Interviewer: The site includes a glycine in the middle of a helix, a spot with no side chain at all. The target is an ArsR family transcriptional regulator from Agreia sp. VKM Ac-1783, and the binder is a nanobody, numbered sequentially along its chain.

The target sequence: MNDEIDRIFHALADATRRDIVRRAITDGHSVTSLAEHYDMSFAAVQKHVQVLERALLVTKERRGREQLVRGRVDTIGRAATLLQAYEQIWAQRALHIDEILAEDTPKEQS

The starting nanobody: EVQLVESGGGLVQPGGSLRLSCAASGRTFSAFIMAWFRQAPGQEREFVAGILLFLDADLYADSVRGRFTNSRDNSKNTLYLQMNSLRAEDTAVYYCAANSLLSGDYSLSDSNFDYWGQGTLVTVSS

Predicted complex (target, then binder):
Amino acid sequence: MNDEIDRIFHALADATRRDIVRRAITDGHSVTSLAEHYDMSFAAVQKHVQVLERALLVTKERRGREQLVRGRVDTIGRAATLLQAYEQIWAQRALHIDEILAEDTPKEQS
Amino acid sequence: EVQLVESGGGLVQPGGSLRLSCAASGRTFSAFIMAWFRQAPGQEREFVAGILLFLDADLYADSVRGRFTNSRDNSKNTLYLQMNSLRAEDTAVYYCAANSLLSGDYSLSDSNFDYWGQGTLVTVSS
């Protein structure tokens, strides 16, 4: 099923959520710690984290009395793999255009 | 396809600093993670630090977190590793590595990295 991929790209379509994932990949953060970086309410940041969690882009890990949000590299990898497939198709089409243009160029003749 | 060249290794006293460089060249870089690994004598190669290129996210092994810092040169396709507060246990050959998305395995195991530099020796000794 492609529901997981749809959730991943939906979650990543927001600049704040991309920044949250980037920070959470580097180190674990409480929602309170994350909220310090954004000009928005704690509740708004919490909602962003919930969207990311449903997409499996982050998980919550218990450390002492805190819940830390940590990013999941494997989930990012799945999104990156799809985008790289599109990039490869585009690169192949660019090579074909170059080949077509080279065929239209007269070959060296005496 | 991708060539990686490390530099910056050397001899340094405990508590000192070094900066390693990894210059990448070749066709358009399509790596998922560009990373530093290290190998001490008699040990397996271990992940040290890296960058997840898709999001510019830094990754660190717990043993170096807070002491080592990634940085990047946008104009040179170069990854740097700033190593501060060096300890004798940091003595190792340091390798630059890159994985590709082709493997489908995104763990930080050295077996998932396709491209490797030659290594640069870091010795931390009084």

How do they meet?

Designer: All the structures and binding effects here come from prediction, not laboratory measurement. The glycine is the target's Gly77, on a helical face with Val73, Ile76, Ala80, Thr81 and Gln84. The binder's CDR1 and CDR3 cover that face, while CDR2 reaches across to another helix, bearing Val21, Arg22, Ile25 and Thr26.

Interviewer: The first trial changes the binder with p.Phe32Ile, p.Leu55Tyr and p.Leu101Asp. What happens?

Designer: Predicted affinity is far lower, with no reliable pose. Originally, Phe32 covers the target's Gly77 and its neighbours, Leu55 meets Val21 and Ile76, and Leu101 meets Ala80 and Gln84. Losing a ring, enlarging a leucine or adding charge could each disturb this largely nonpolar interface. The starting sequence remains the working design.

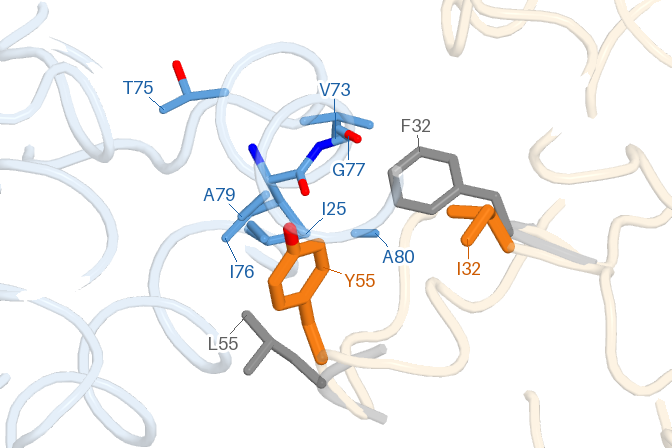
p.Leu55Tyr and p.Phe32Ile laid onto the starting pose near Ile25, Ile76 and Gly77, with old side chains gray, new ones orange and target residues blue. Dashes in these pictures mark polar contacts in a single prediction; the description keeps to bonds found in a majority of the models.

Interviewer: What about p.Phe54Leu with p.Leu59Met, in CDR2?

Designer: Predicted binding is improved, and both enter the working design. Leu54 keeps the phenylalanine's contacts with the target's Ile76 and Ala80 but loses Leu83, while Met59 rests against Ile25 as leucine does. The binder's Tyr106 also loses a hydrogen bond to the Gly77 backbone, so the contacts don't explain the gain.

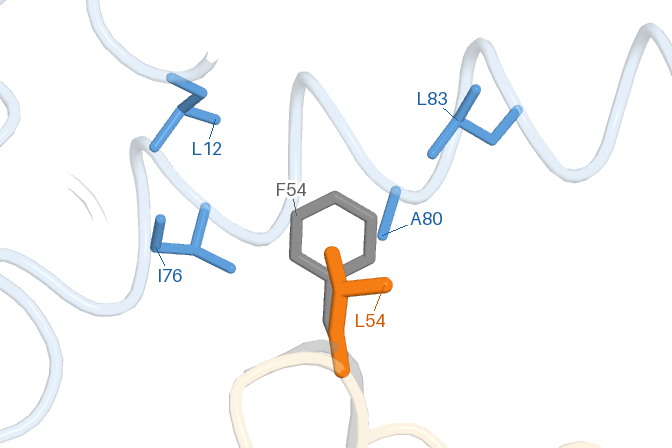
p.Phe54Leu beside the target's Ile76, Ala80 and Leu83.

Interviewer: And p.Asp56Glu, p.Asp58Ser and p.Leu101Ile?

Designer: Predicted binding is essentially unchanged, so none is kept. Position 56 still only grazes the target's Arg22, and position 58 still bonds to Thr26 through its backbone, which serine can supply equally well. Ile101 adds contact with Gly77 and Thr81, while the binder's Leu52 slips off Val73.

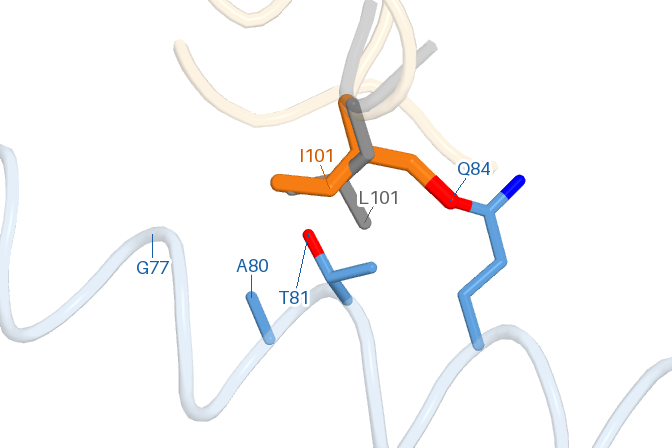
p.Leu101Ile with the target's Gly77, Ala80, Thr81 and Gln84.

Interviewer: How does p.Leu101Pro fare, in CDR3?

Designer: It comes out ahead in the prediction and joins the working design. Proline keeps the contacts with the target's Ala80 and Gln84 and adds a backbone hydrogen bond to Thr81. The binder's Leu102 now reaches Gln84, and Tyr106 regains its bond to Gly77. Proline restricts backbone motion, so it may hold the loop in a shape that suits this helix.

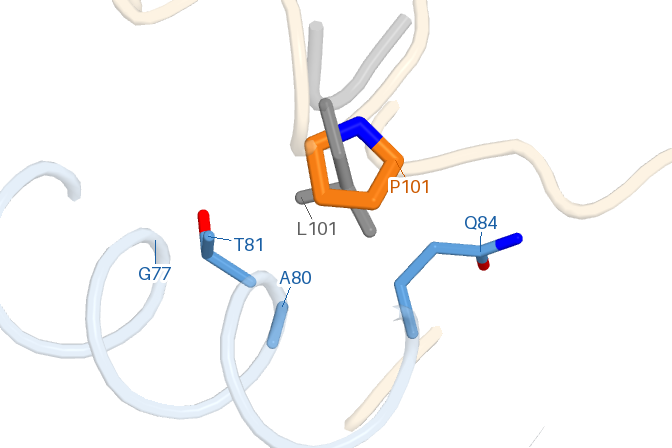
p.Leu101Pro with the target's Gly77, Ala80, Thr81 and Gln84.

Interviewer: Next come p.Leu52Glu, p.Asp56Trp and p.Asp58His.

Designer: The calculation strongly disfavors them and finds no dependable arrangement, so they are dropped. In the working design, Leu52 lies against the target's Val73 and Ile76, which offer a carboxylate no partner. That is a plausible cause, although the new rings near Arg22 and Thr26 could contribute.

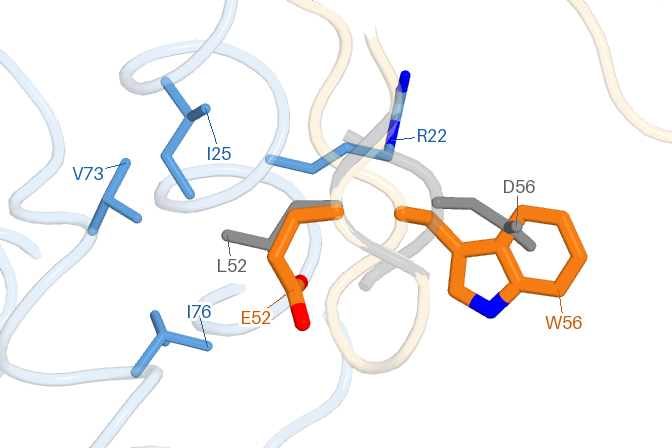
p.Leu52Glu and p.Asp56Trp laid onto the earlier pose near the target's Arg22, Val73 and Ile76.

Interviewer: What does p.Asp56Asn do alone?

Designer: Predicted affinity is about the same, and aspartate stays. Either residue makes only glancing contact with the target's Arg22. Since removing the negative charge makes little difference, attraction to that arginine probably contributes little.

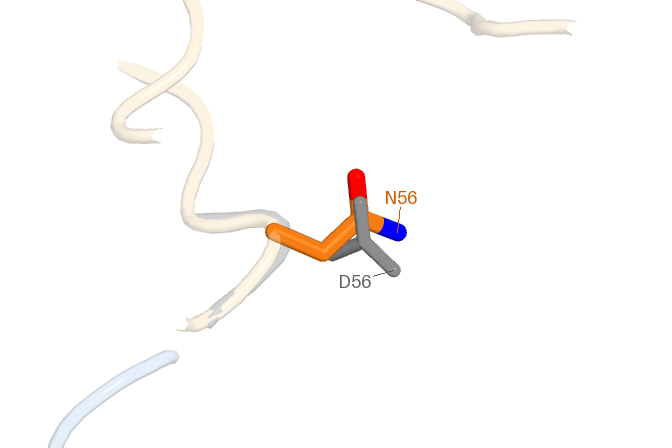
p.Asp56Asn, with no target residue close enough to be drawn.

Interviewer: And p.Phe32Arg, p.Asp58Arg and p.Leu102Met?

Designer: This variant falls far behind in the prediction and is set aside. Its placement is uncertain, so only the old contacts can guide us. Phe32 covers the target's Val73, Ile76, Gly77 and Ala80, an uncharged patch that would seem a poor home for arginine. The changes beside Thr26 and Gln84 could also matter.

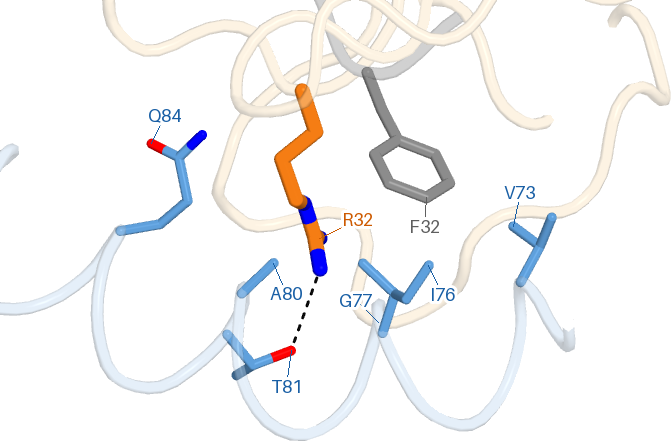
p.Phe32Arg with the target's Val73, Ile76, Gly77 and Ala80.

Interviewer: What follows from p.Ser30Lys with p.Leu52Glu?

Designer: Predicted binding is sharply reduced, with no convincing complex, and neither is kept. Ser30, in CDR1, hydrogen-bonds to the target's Glu87 in the working design, and lysine could in principle pair with that acid. Glutamate again replaces the leucine against Val73 and Ile76, but the two effects can't be separated here.

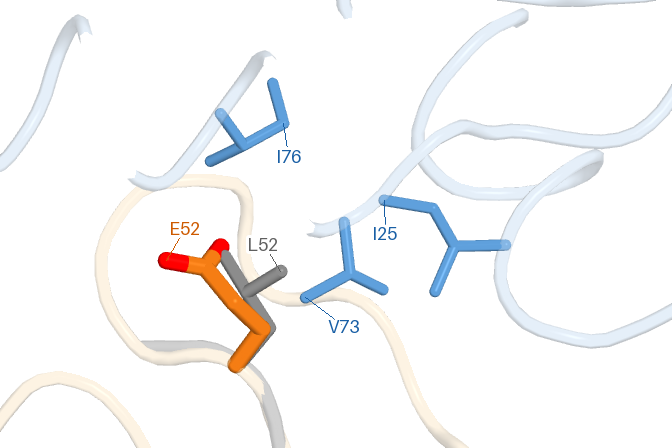
p.Leu52Glu laid onto the earlier pose near the target's Ile25, Val73 and Ile76.

Interviewer: And p.Leu52Glu by itself?

Designer: Predicted affinity is again far lower, so leucine stays. This change alone is enough to leave the binder without a trustworthy pose. The likely reason is that burying glutamate against the target's Val73 and Ile76 strips water from its charge and offers nothing in return. The earlier variants carrying it therefore say little about their other changes.

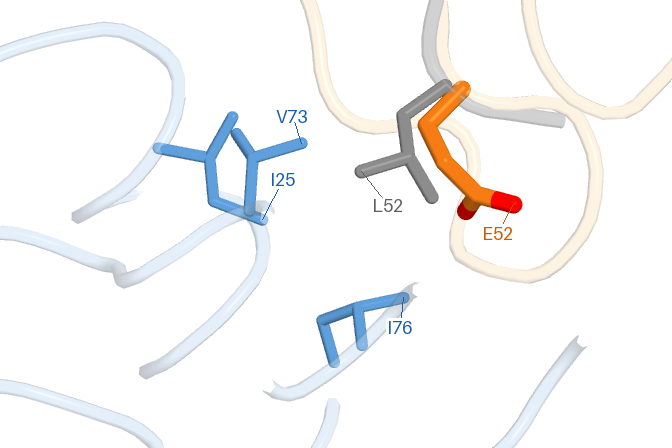
p.Leu52Glu alone, laid onto the earlier pose by the target's Ile25, Val73 and Ile76.

Interviewer: Suppose p.Phe32Trp accompanies p.Leu52Glu.

Designer: The pair is heavily disfavored by the calculation and discarded. No clear binding mode emerges. Tryptophan would keep an aromatic ring over the target's Gly77, but it doesn't rescue Glu52, and whether it would fit alone remains open.

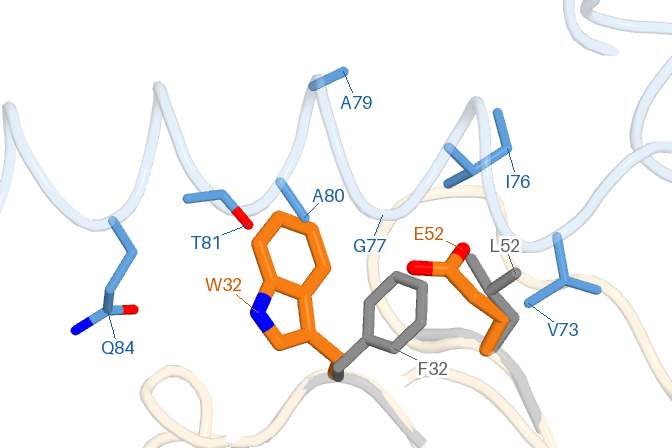
p.Phe32Trp and p.Leu52Glu laid onto the earlier pose near the target's Val73, Ile76, Gly77 and Ala80.

Interviewer: How about p.Asp56Ser and p.Leu102Trp?

Designer: Predicted binding is reduced, so the working design stands. Ser56 skims the target's Arg22 as aspartate does. Where Leu102 meets only Gln84, tryptophan also reaches Thr81 and Ala85 and hydrogen-bonds to Gln84, and the binder's Pro101 gains contact with Thr81. These additions don't explain the loss, and they show that more contact need not mean a better prediction.

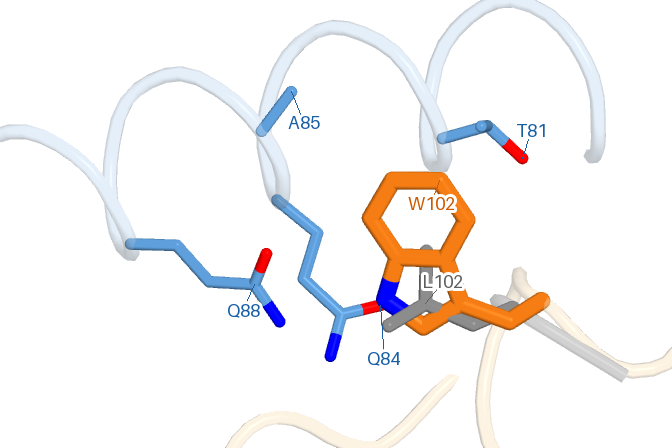
p.Leu102Trp with the target's Thr81, Gln84, Ala85 and Gln88.

Interviewer: Then p.Phe32Asn, p.Leu52Phe and p.Leu55Pro?

Designer: They come out far behind in the prediction, without a credible pose, and none carries forward. All the original residues touch the target's Ile76. Asparagine is smaller and polar, phenylalanine is bulkier than leucine, and proline may bend CDR2, so any of them could spoil the fit around it.

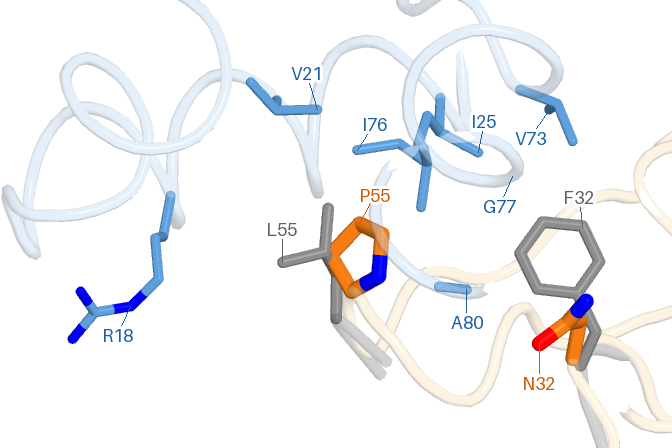
p.Leu55Pro and p.Phe32Asn laid onto the earlier pose near the target's Val21, Ile76 and Gly77.

Interviewer: What is the result of p.Asp58Ser with p.Tyr106Ile?

Designer: Predicted affinity is lower, and both are dropped. Ser58 preserves the backbone bond to the target's Thr26. Tyr106 lies against Asp74 and Gly77 and hydrogen-bonds to Thr81 and the Gly77 backbone, whereas isoleucine retains only the Asp74 contact. Losing the ring and hydroxyl is the likelier cause, though that change isn't tested alone.

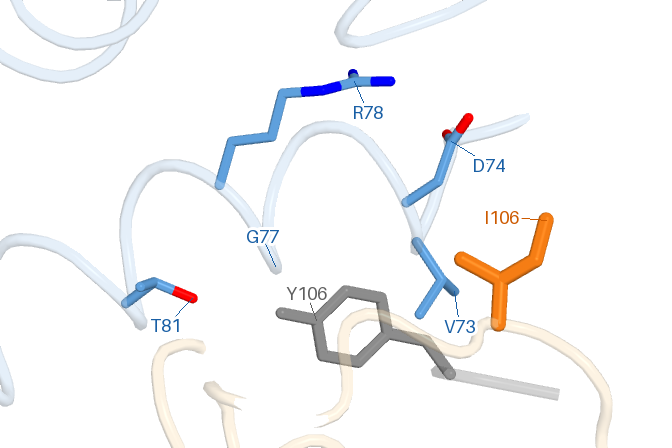
p.Tyr106Ile with the target's Asp74, Gly77 and Thr81.

Interviewer: And p.Leu55Ile?

Designer: The calculation has no real preference, so leucine remains. Isoleucine keeps the contacts with the target's Val21 and Ile76 and gives up Arg18. This suggests that the nonpolar contacts matter more, and that either branched shape can make them.

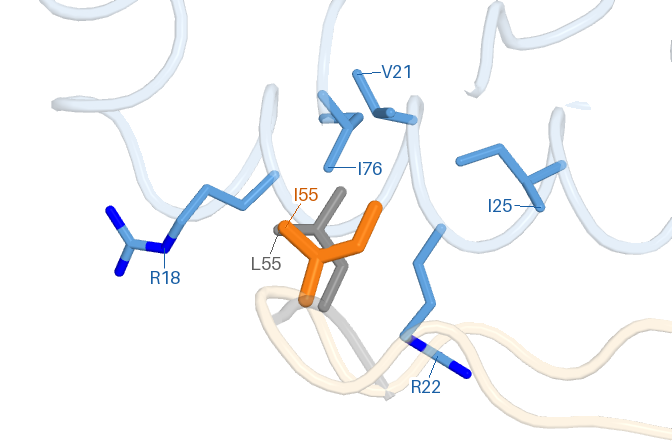
p.Leu55Ile with the target's Arg18, Val21 and Ile76.

Interviewer: What about p.Ala57Trp, also in CDR2?

Designer: Predicted binding is greatly reduced, and alanine stays. Its methyl group sits against the target's Arg22 and Ile25, whereas the tryptophan variant has no well-defined position on the target. There is probably too little room for a large ring, however well its nonpolar character might suit isoleucine.

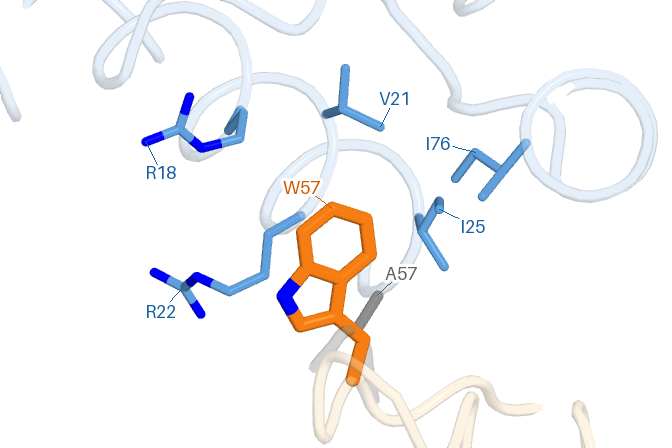
p.Ala57Trp with the target's Val21, Arg22 and Ile25.

Interviewer: And p.Ser30Gln together with p.Ala57Trp?

Designer: That too is strongly disfavored by the calculation, and neither is adopted. The pose is again unreliable, so we can't tell whether glutamine keeps serine's bond to the target's Glu87. Tryptophan beside Arg22 and Ile25 is enough to account for the result.

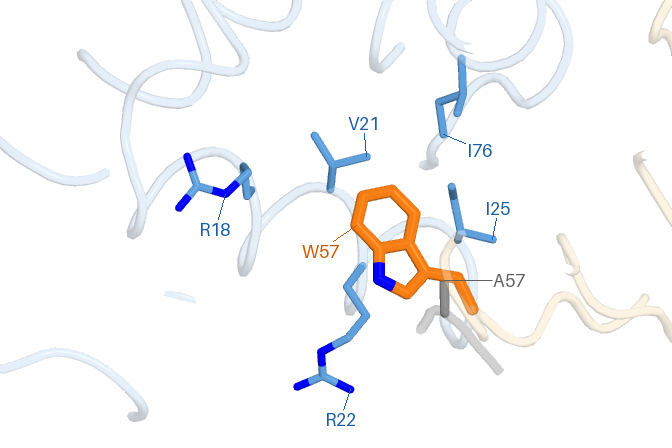
p.Ala57Trp with the target's Arg18, Arg22 and Ile25.

Interviewer: How do p.Phe29Ser, p.Met59Leu and p.Asn112Ser fare?

Designer: Predicted affinity is higher, and all three enter the working design. Position 59 returns to leucine, still against the target's Ile25. Positions 29, in CDR1, and 112, in CDR3, have no consistent target contact before or after. Elsewhere, the binder's Pro101 gains contact with Thr81, and Tyr106 with Arg78. An indirect adjustment of the loops is possible, but no single change can be credited.

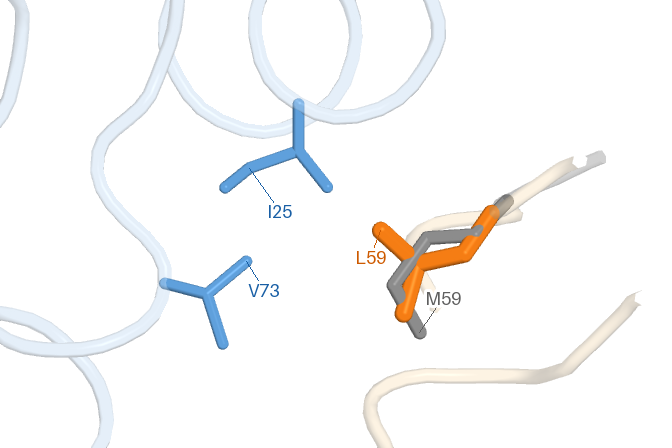
p.Met59Leu with the target's Ile25 and Val73.

Interviewer: What about p.Arg27Tyr, p.Leu55Pro and p.Tyr106Phe?

Designer: The prediction puts them far behind, with no secure pose, so they are not kept. The binder's Arg27 only brushes the target's Gln84. Proline removes the leucine against Val21 and Ile76, and phenylalanine lacks the hydroxyl that lets Tyr106 form side-chain hydrogen bonds near Gly77 and Thr81. Either loss could be costly.

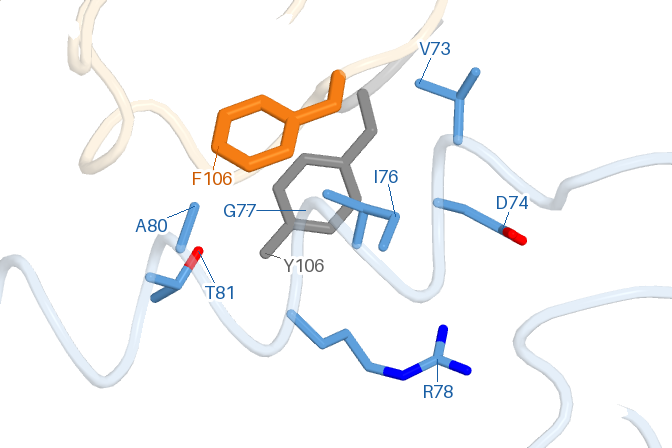
p.Tyr106Phe laid onto the earlier pose near the target's Asp74, Gly77, Arg78 and Thr81.

Interviewer: Which design is best overall?

Designer: The one carrying p.Phe29Ser, p.Phe54Leu, p.Leu101Pro and p.Asn112Ser. It comes out far ahead of the start in the prediction, with a confidently modelled interface.

Its sequence: EVQLVESGGGLVQPGGSLRLSCAASGRTSSAFIMAWFRQAPGQEREFVAGILLLLDADLYADSVRGRFTNSRDNSKNTLYLQMNSLRAEDTAVYYCAANSPLSGDYSLSDSSFDYWGQGTLVTVSS

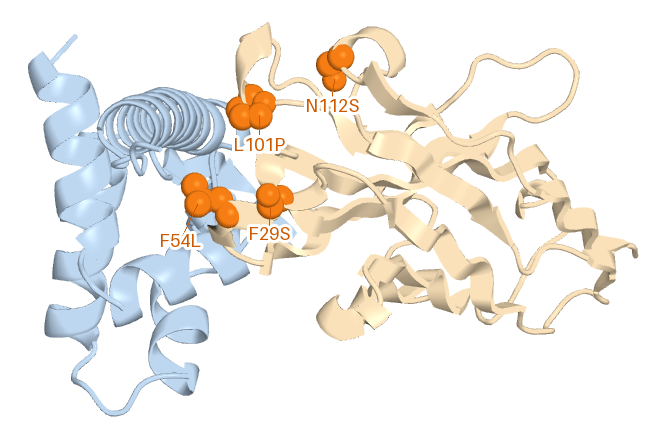
The final complex, with the target pale blue, the binder pale orange and side chains that differ from the start as orange spheres.

Interviewer: So what does this target want from a binder?

Designer: The predictions favor a nonpolar cluster around the target's Ile76, made of the binder's Phe32 and leucines at 52, 54 and 55. Isoleucine serves about equally at 55, and Phe32 is never varied alone. Against the other helix, they favor a small residue at 57 and a nonpolar one at 59, beside Ile25. The target's Thr26 bonds to the backbone at 58 and to the framework's Arg65, while position 56 tolerates losing its charge.

In CDR3, they favor proline at 101, against Ala80, Thr81 and Gln84, and probably tyrosine at 106, whose ring can lie close to Gly77 while its hydroxyl offers hydrogen bonds. The clearest things to avoid are a negative charge at 52 and a bulky ring at 57, each of which sharply lowers predicted affinity on its own.